How could a small protein grip a surface that mixed exposed carboxylates with proline rings and aromatic side chains? Charged groups pay a price for leaving water, while nonpolar ones need a partner of matching shape. That was the problem posed by this site on a DUF559 domain-containing protein from a marine sediment metagenome, and the binder facing it was a nanobody.

The target sequence, possibly one domain of the protein, was: MRDREETVTILTDAHLAVIRELERHGLGLMEEVEFPPYRADIYLPAYHALVEVDGAQHSAKADRKRDRELNAEYSLYVFHIAADDAKTPAKWLESLSAFLDYVQPTKDERWADCEMRTPWL

The starting nanobody was: QVQLQESGGGLVQAGGSLRLSCAASGTTVSKNPMGWYRQAPGKQREWVAGIYRSGKIRYADFVKGRFTISRDNAKNTVFLQMNSLKPEDTAVYYCNRLGGSTPSGNRPWGKGTQVTVSS

Here is the predicted structure of the unmutated complex.
Amino acid sequence: MRDREETVTILTDAHLAVIRELERHGLGLMEEVEFPPYRADIYLPAYHALVEVDGAQHSAKADRKRDRELNAEYSLYVFHIAADDAKTPAKWLESLSAFLDYVQPTKDERWADCEMRTPWL
Amino acid sequence: QVQLQESGGGLVQAGGSLRLSCAASGTTVSKNPMGWYRQAPGKQREWVAGIYRSGKIRYADFVKGRFTISRDNAKNTVFLQMNSLKPEDTAVYYCNRLGGSTPSGNRPWGKGTQVTVSS
């Protein structure tokens, strides 16, 4: 009998490449974390921030709307990596590092903003 | 401690209606994106509906206009009005804060309320 999840959630080569690189740099991460109505590719708990690997079909307008809602409702910041760039870390690692430096100082405040940390931590 | 108490479930014929309630304590429903999840036997818990801190409302695609989420901030309570119920809506319904840690267990969950829709 085949599982209802037979269309296995397949991590693309791009997603795997990003995950491996983040882990190589010692970054703790969680995959496919829900922030309804959205499902995030990669969540970085130490930064309360998301890393999204975007296929060529993504709309910049839709991304901006999604990012604004994630920020307004969950106090998240989002870093985007084009799937075509995923296997070439030189195209995104420096920008990611600058992004993480930018978001790190506020992570505890952003967690506390909506009481998200207390009952579970 | 956050505590969530779901109620209002029951047995209903297909096409019927139920109104679920979620009384919360230890958290403020208006300061959190709140919502409903459901879990049928053998399936993963899935998001159903959400009401954002601003009051903006979002629904999972399968709802298709049949359910309405609301809240009463004075009573610290979230509601789910469920109309045009189908047998595939049969599940235990839970409320919680939306998002955050993984579904696997970093949030306290209530006992839920059973909704059973007969054909």

All structures and outcomes here were computed, with a model judging each interface and nothing measured. Numbering ran sequentially along each chain, without an antibody scheme.

At the outset, the binder's W47 and L98 rested against target P36, while binder P33 and L98 met target Y74. CDR2 faced the helix bearing E69 and E73, and much of CDR3 leaned on target W120. A script chose the mutations, and each variant was compared with the incumbent, the best design up to that point.

With Y52A/N96H/R107S/P108S, the modelled interface deteriorated sharply. Binder Y52 had hydrogen-bonded to the backbone of target P36 and lain against E69 and E73. Binder R107 and P108 had covered target W120, which N96 only grazed. The variant could not be placed reliably, perhaps because it trimmed side chains at both ends of the interface at once.

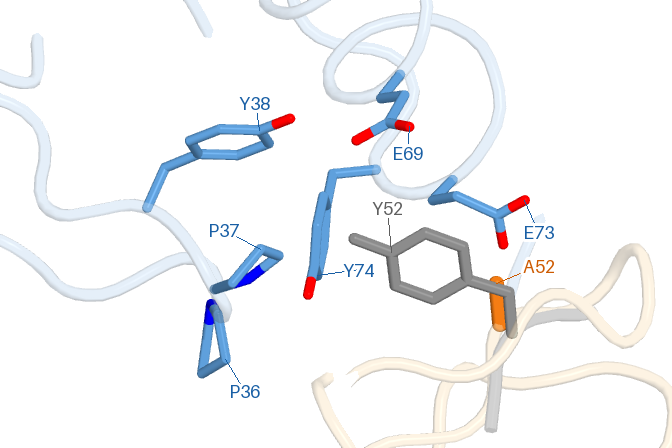
Y52A is laid onto the earlier pose near target P36, E69 and E73, with the old side chain gray, the new one orange and target residues blue. Throughout, dashed lines are the polar contacts of just the one model drawn; the discussion ignores those that don't recur across predictions.

Y52M/R58V/G100P/R107N ranked better and became the incumbent. In CDR3, G100 had only brushed the target, whereas P100 nestled among target M30, V33, F35 and Y43, a nonpolar patch well suited to a proline ring. In CDR2, M52 gave up the hydrogen bond to target P36 and lay against E73 and Y74. V58 kept target P37 but lost the salt bridge to E69, and N107 let go of W120. As the binder repositioned, its R53 and S54 gained hydrogen bonds to target S75 and E73, respectively. The proline offered an attractive explanation, but no mutation could be credited alone.

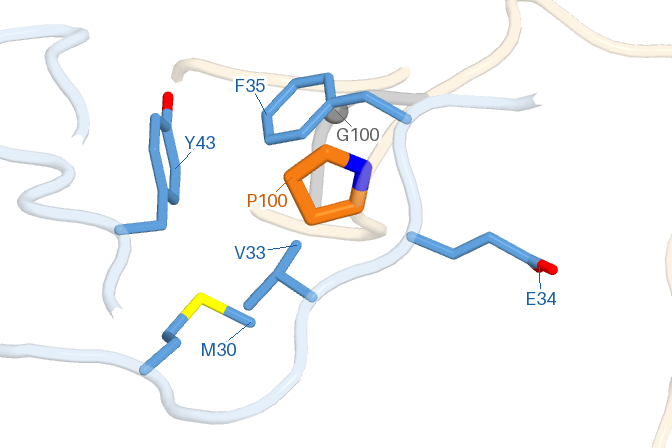
G100P is shown with target M30, V33, F35 and Y43.

R97S/P103M/N106G underperformed badly in silico, leaving no dependable model of the complex. Binder R97 had lain against target W111 and C114 and hydrogen-bonded to the C114 backbone, a reach that serine could not match. Since P103 and N106 had made little or no contact, losing the arginine was the likeliest cause.

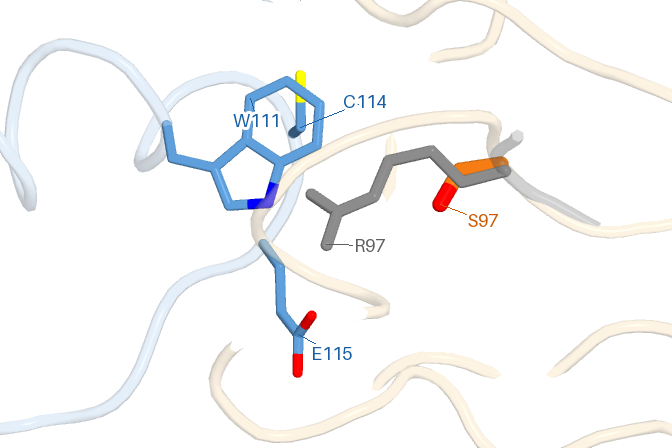
R97S is laid onto the earlier pose beside target W111, C114 and E115.

T27Y, alone in CDR1, was expected to make a stronger binder and was carried forward. The threonine had hydrogen-bonded to the backbone of target C114, and the tyrosine rested against that residue instead. The binder settled differently, bringing its P33 onto target W111 while its R97 left C114. The benefit may have come as much from that rearrangement as from the ring itself.

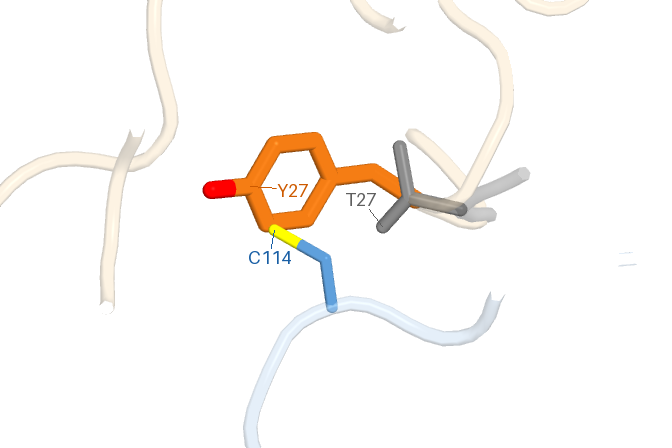
T27Y is shown beside target C114.

M52L/R53K/T102P ranked worse. Binder L52 kept methionine's contacts with target E73 and Y74. K53 still met E73 and S75, but lacked arginine's hydrogen bonds to the backbone of A72 and E73, plausibly because an amine cannot span as many acceptors as a guanidinium. P102 reached target W111, which T102 had not, and binder P103 found P45. In the altered arrangement, however, binder P33 lost W111, so several explanations remained open.

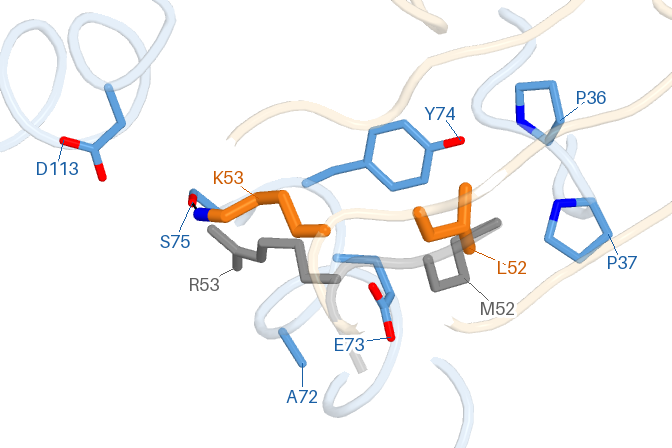
R53K and M52L are shown with target A72, E73, Y74 and S75.

The modelled interface improved with M52L/S101Q/P103E, which became the new incumbent. L52 again lay against target E73 and Y74. Binder position 101 only skimmed target M30 before and after, position 103 made no lasting contact, and binder R53 even lost its hydrogen bond to the E73 backbone. The contacts did not explain the gain, although they left leucine at 52 looking an unlikely sole cause of the previous setback.

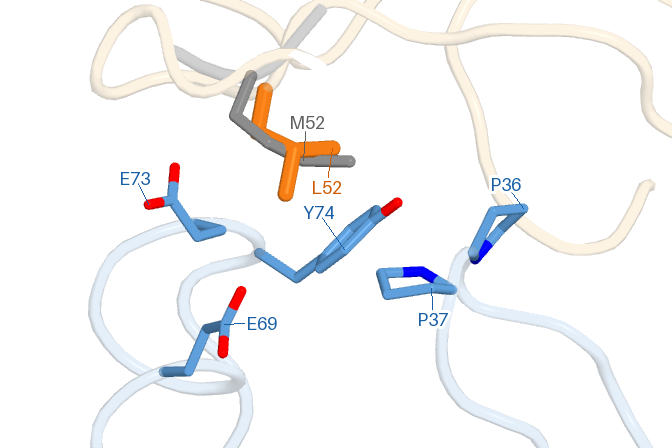
M52L is shown with target P36, E73 and Y74.

R97H ranked far worse. In the incumbent, binder R97 lay along target W111 and hydrogen-bonded to the backbone of A112, while histidine touched M116 instead. The binder moved, separating its V2, P33 and T102 from target C114, W111 and P45, respectively. This single mutation suggested that arginine's length and hydrogen-bonding tip helped to position the whole nanobody.

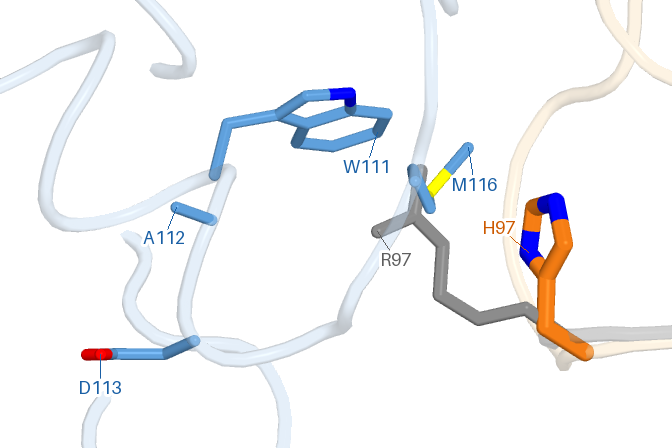
R97H is shown with target W111, A112 and M116.

G26S/G99Y/P100K/S104V was expected to be a much weaker binder, and no convincing complex emerged. Binder G26 had shared a backbone hydrogen bond with target E115, while G99 and S104 had made only glancing contact. P100K brought a charge to the nonpolar patch around target F35, and G99Y added bulk next door. Either could have disrupted the fit.

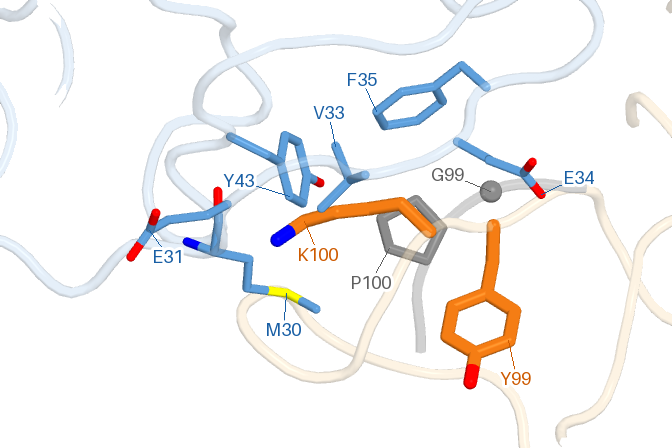
P100K and G99Y are laid onto the earlier pose near target M30, V33, F35 and Y43.

G99N by itself caused the modelled interface to deteriorate severely. The glycine had only brushed target E34, F35 and P36, yet with asparagine the binder had no well-defined placement. Glycine may have mattered for the room it left, or for backbone angles that other residues adopt less easily.

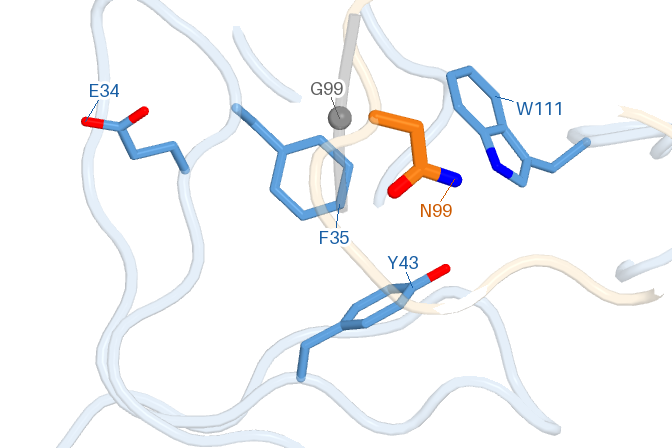
G99N is laid onto the earlier pose near target E34, F35, Y43 and W111.

L98I underperformed in silico. Isoleucine still touched target P36 and Y74, as leucine had, but binder W47 lost its contact with target P37. The two isomers are similarly hydrophobic, so shape was the probable issue: branching nearer the backbone may have changed how the binder sat over the prolines.

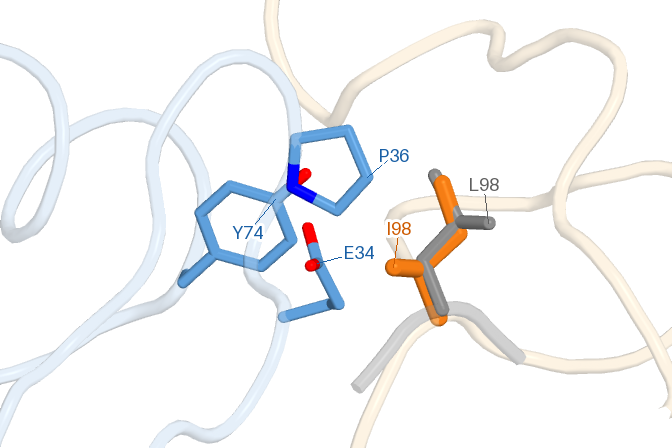
L98I is shown with target E34, P36 and Y74.

L98I/Q101F/T102W/S104R ranked far worse, and its docking was uncertain. Besides repeating the unfavorable isoleucine, it put large side chains where binder T102 had touched target P45 and where Q101 and S104 had skimmed M30 and D113. The drop exceeded that of L98I alone, suggesting that the added bulk or charge carried its own cost.

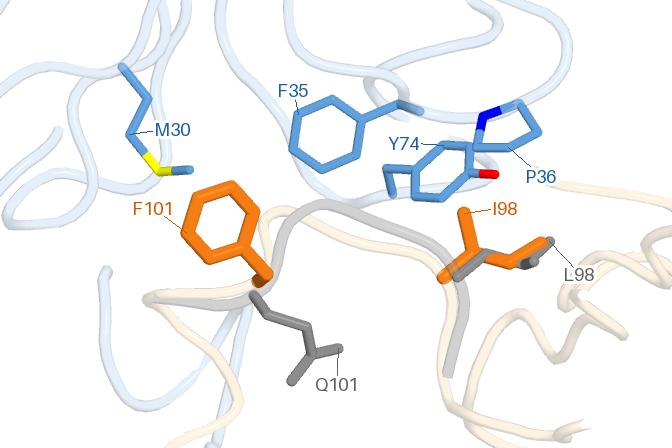
L98I and Q101F are laid onto the earlier pose near target M30, P36 and Y74.

For P33I/V58M/G99H/N107R, the prediction was much weaker binding, with no trustworthy geometry. Binder P33 had bridged target Y74 and W111, V58 had rested on P37, and N107 had been free of steady contact. Replacing G99 might have been enough, so the variant said little about the other positions.

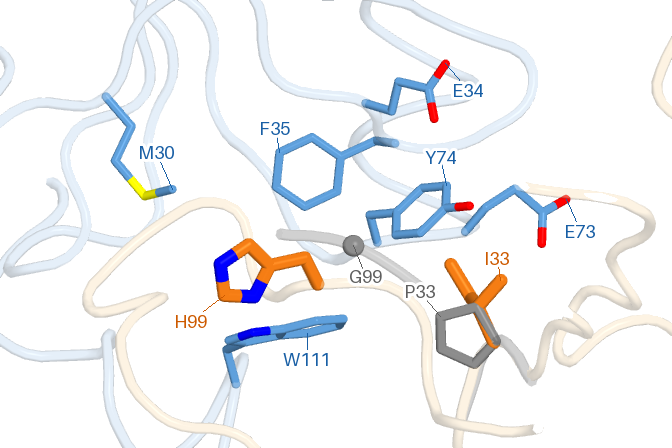
P33I and G99H are laid onto the earlier pose near target F35, Y74 and W111.

R53V/R97W/N107K underperformed by a wide margin. Binder V53 kept only the backbone hydrogen bond to target E73, losing arginine's bonds to A72 and S75. W97 left target W111 and A112 for T118, P119 and W120, and K107 found no partner. The displaced binder also lost the contacts of its V2 with C114, P33 with W111 and P100 with M30. The new tryptophan contacts evidently did not compensate.

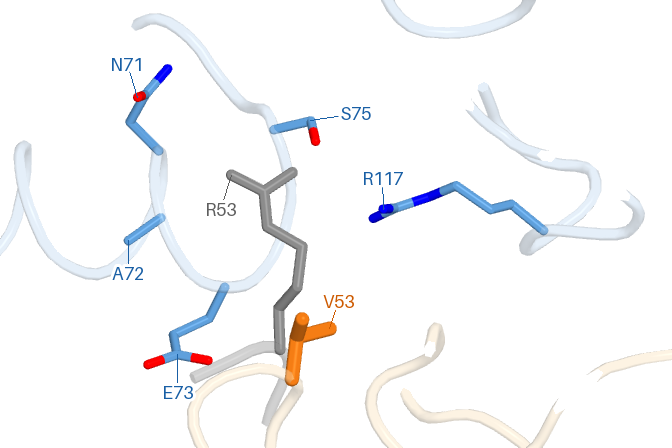
R53V is shown with target A72, E73 and S75.

The modelled interface deteriorated drastically with G26F/Y27D/L98D, and the complex could not be modelled with confidence. D98 put a carboxylate where leucine had met target P36 and Y74. Binder G26 and Y27 had bordered target E115, so the variant also brought bulk and negative charge to an acidic loop. Both changes in chemistry looked unfavorable, but they could not be separated.

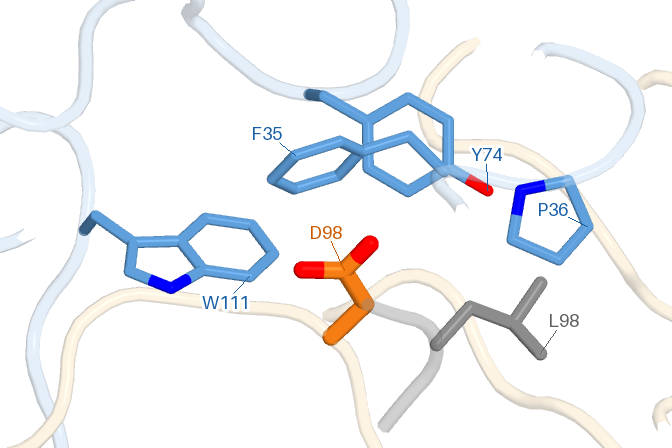
L98D is laid onto the earlier pose near target F35, P36 and Y74.

G26S/Y27F/T28N/P100S ranked far below the incumbent. Binder G26 and T28 had hydrogen-bonded to target E115, with Y27 lightly alongside. Now S26 made no stable contact, and F27 and N28 merely grazed M116. S100 abandoned the nonpolar patch that proline had filled, and the binder slid off C114 and P45. Losing holds in both CDR1 and CDR3 probably explained the result.

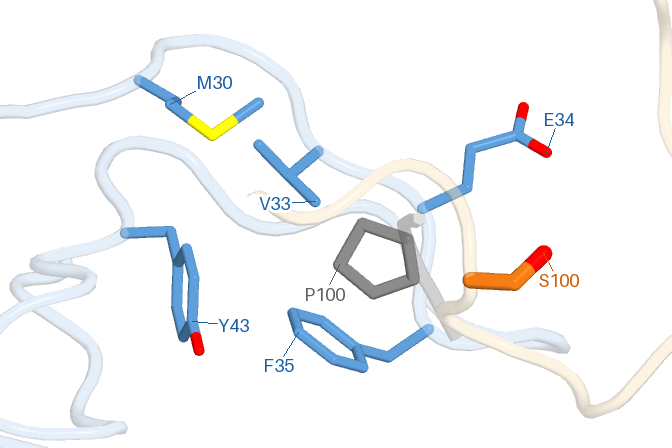
P100S is shown with target M30, V33, F35 and Y43.

Y27T/L52Y/N106D, which restored two starting residues, was predicted to bind far more weakly. New contacts did appear: binder T27 hydrogen-bonded to target E115, Y52 regained the P36 backbone, D106 touched R117, and R53 formed a salt bridge with D113. But position 52 left target Y74, and the binder's V2, P33 and R53 lost C114, W111 and S75, respectively. The added polar bonds apparently came with a poorer overall fit.

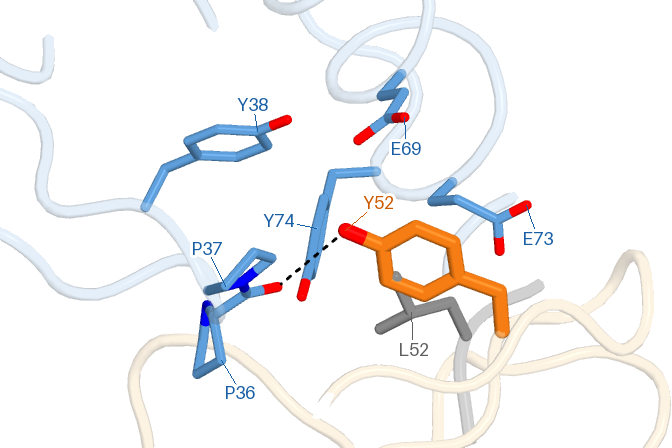
L52Y is shown with target P36, P37, E73 and Y74.

R97N/L98V/G105I underperformed heavily in silico and yielded no credible placement. It shortened the binder side chain that had reached target W111 and A112, and put a smaller, beta-branched residue where leucine had met P36 and Y74. G105 had made no regular contact. The outcome agreed with the single mutations at 97 and 98.

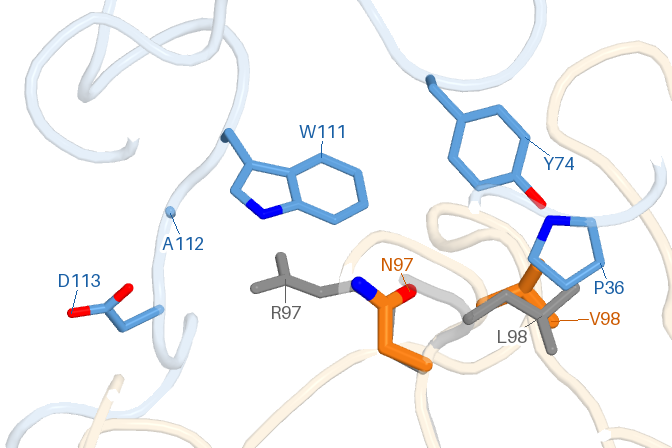
R97N and L98V are laid onto the earlier pose near target P36, Y74, W111 and A112.

With G99M, the modelled interface deteriorated greatly. Methionine reached target W111, unlike the glycine lying lightly over E34, F35 and P36. The binder shifted, and its P33 lost W111, its L52 lost Y74 and its V2 lost C114. Polar and nonpolar replacements had now each done badly alone, pointing to size or backbone shape as the constraint at 99.

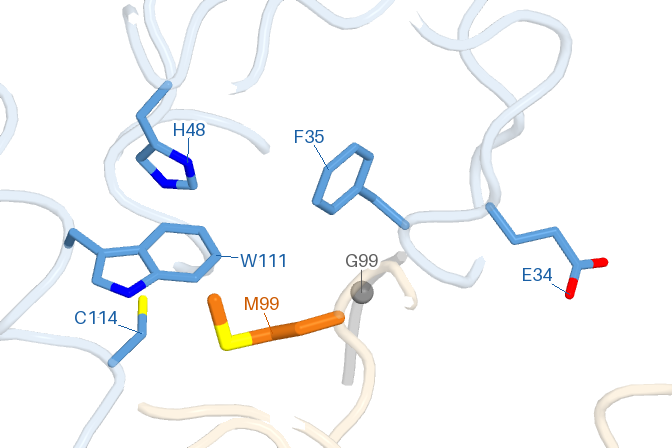
G99M is shown with target E34, F35 and W111.

The best design overall was therefore the incumbent established by M52L/S101Q/P103E. It ranked far better than the starting nanobody, had a confidently predicted interface, and carried T27Y/Y52L/R58V/G100P/S101Q/P103E/R107N.

Its sequence was: QVQLQESGGGLVQAGGSLRLSCAASGYTVSKNPMGWYRQAPGKQREWVAGILRSGKIVYADFVKGRFTISRDNAKNTVFLQMNSLKPEDTAVYYCNRLGPQTESGNNPWGKGTQVTVSS

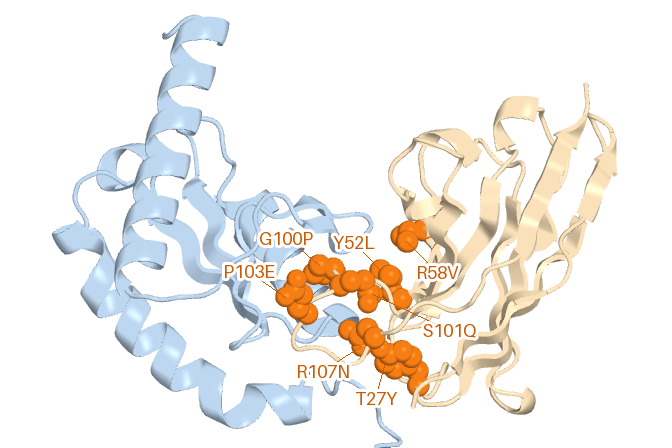
The final complex is shown with the target pale blue, the binder pale orange and the side chains that differ from the start as orange spheres.

So what did this target want? The predictions favored a closely shaped CDR3: a long arginine at 97 for target W111 and A112, leucine at 98 for P36 and Y74, and glycine at 99. Single mutations supported each of these. Proline at 100 suited the patch of M30, V33, F35 and Y43, although it was never tested alone.

Around that core, the predictions favored tyrosine over threonine at binder position 27. The best model also used binder P33 against target Y74 and W111, L52 against E73 and Y74, and W47 and V58 over the target's prolines. Its polar anchors were binder G26, T28 and N32 at target E115, and R53 and S54 around E73.

The predictions argued against a side chain at 99, beta branching at 98 and replacing R97. Less directly, they disfavored charged or polar residues at 98 and 100, a shorter side chain at 53, and extra bulk at 101, 102 and 104. Above all, they favored preserving the fit, since new contacts repeatedly failed to pay when the binder had to move away from its existing holds.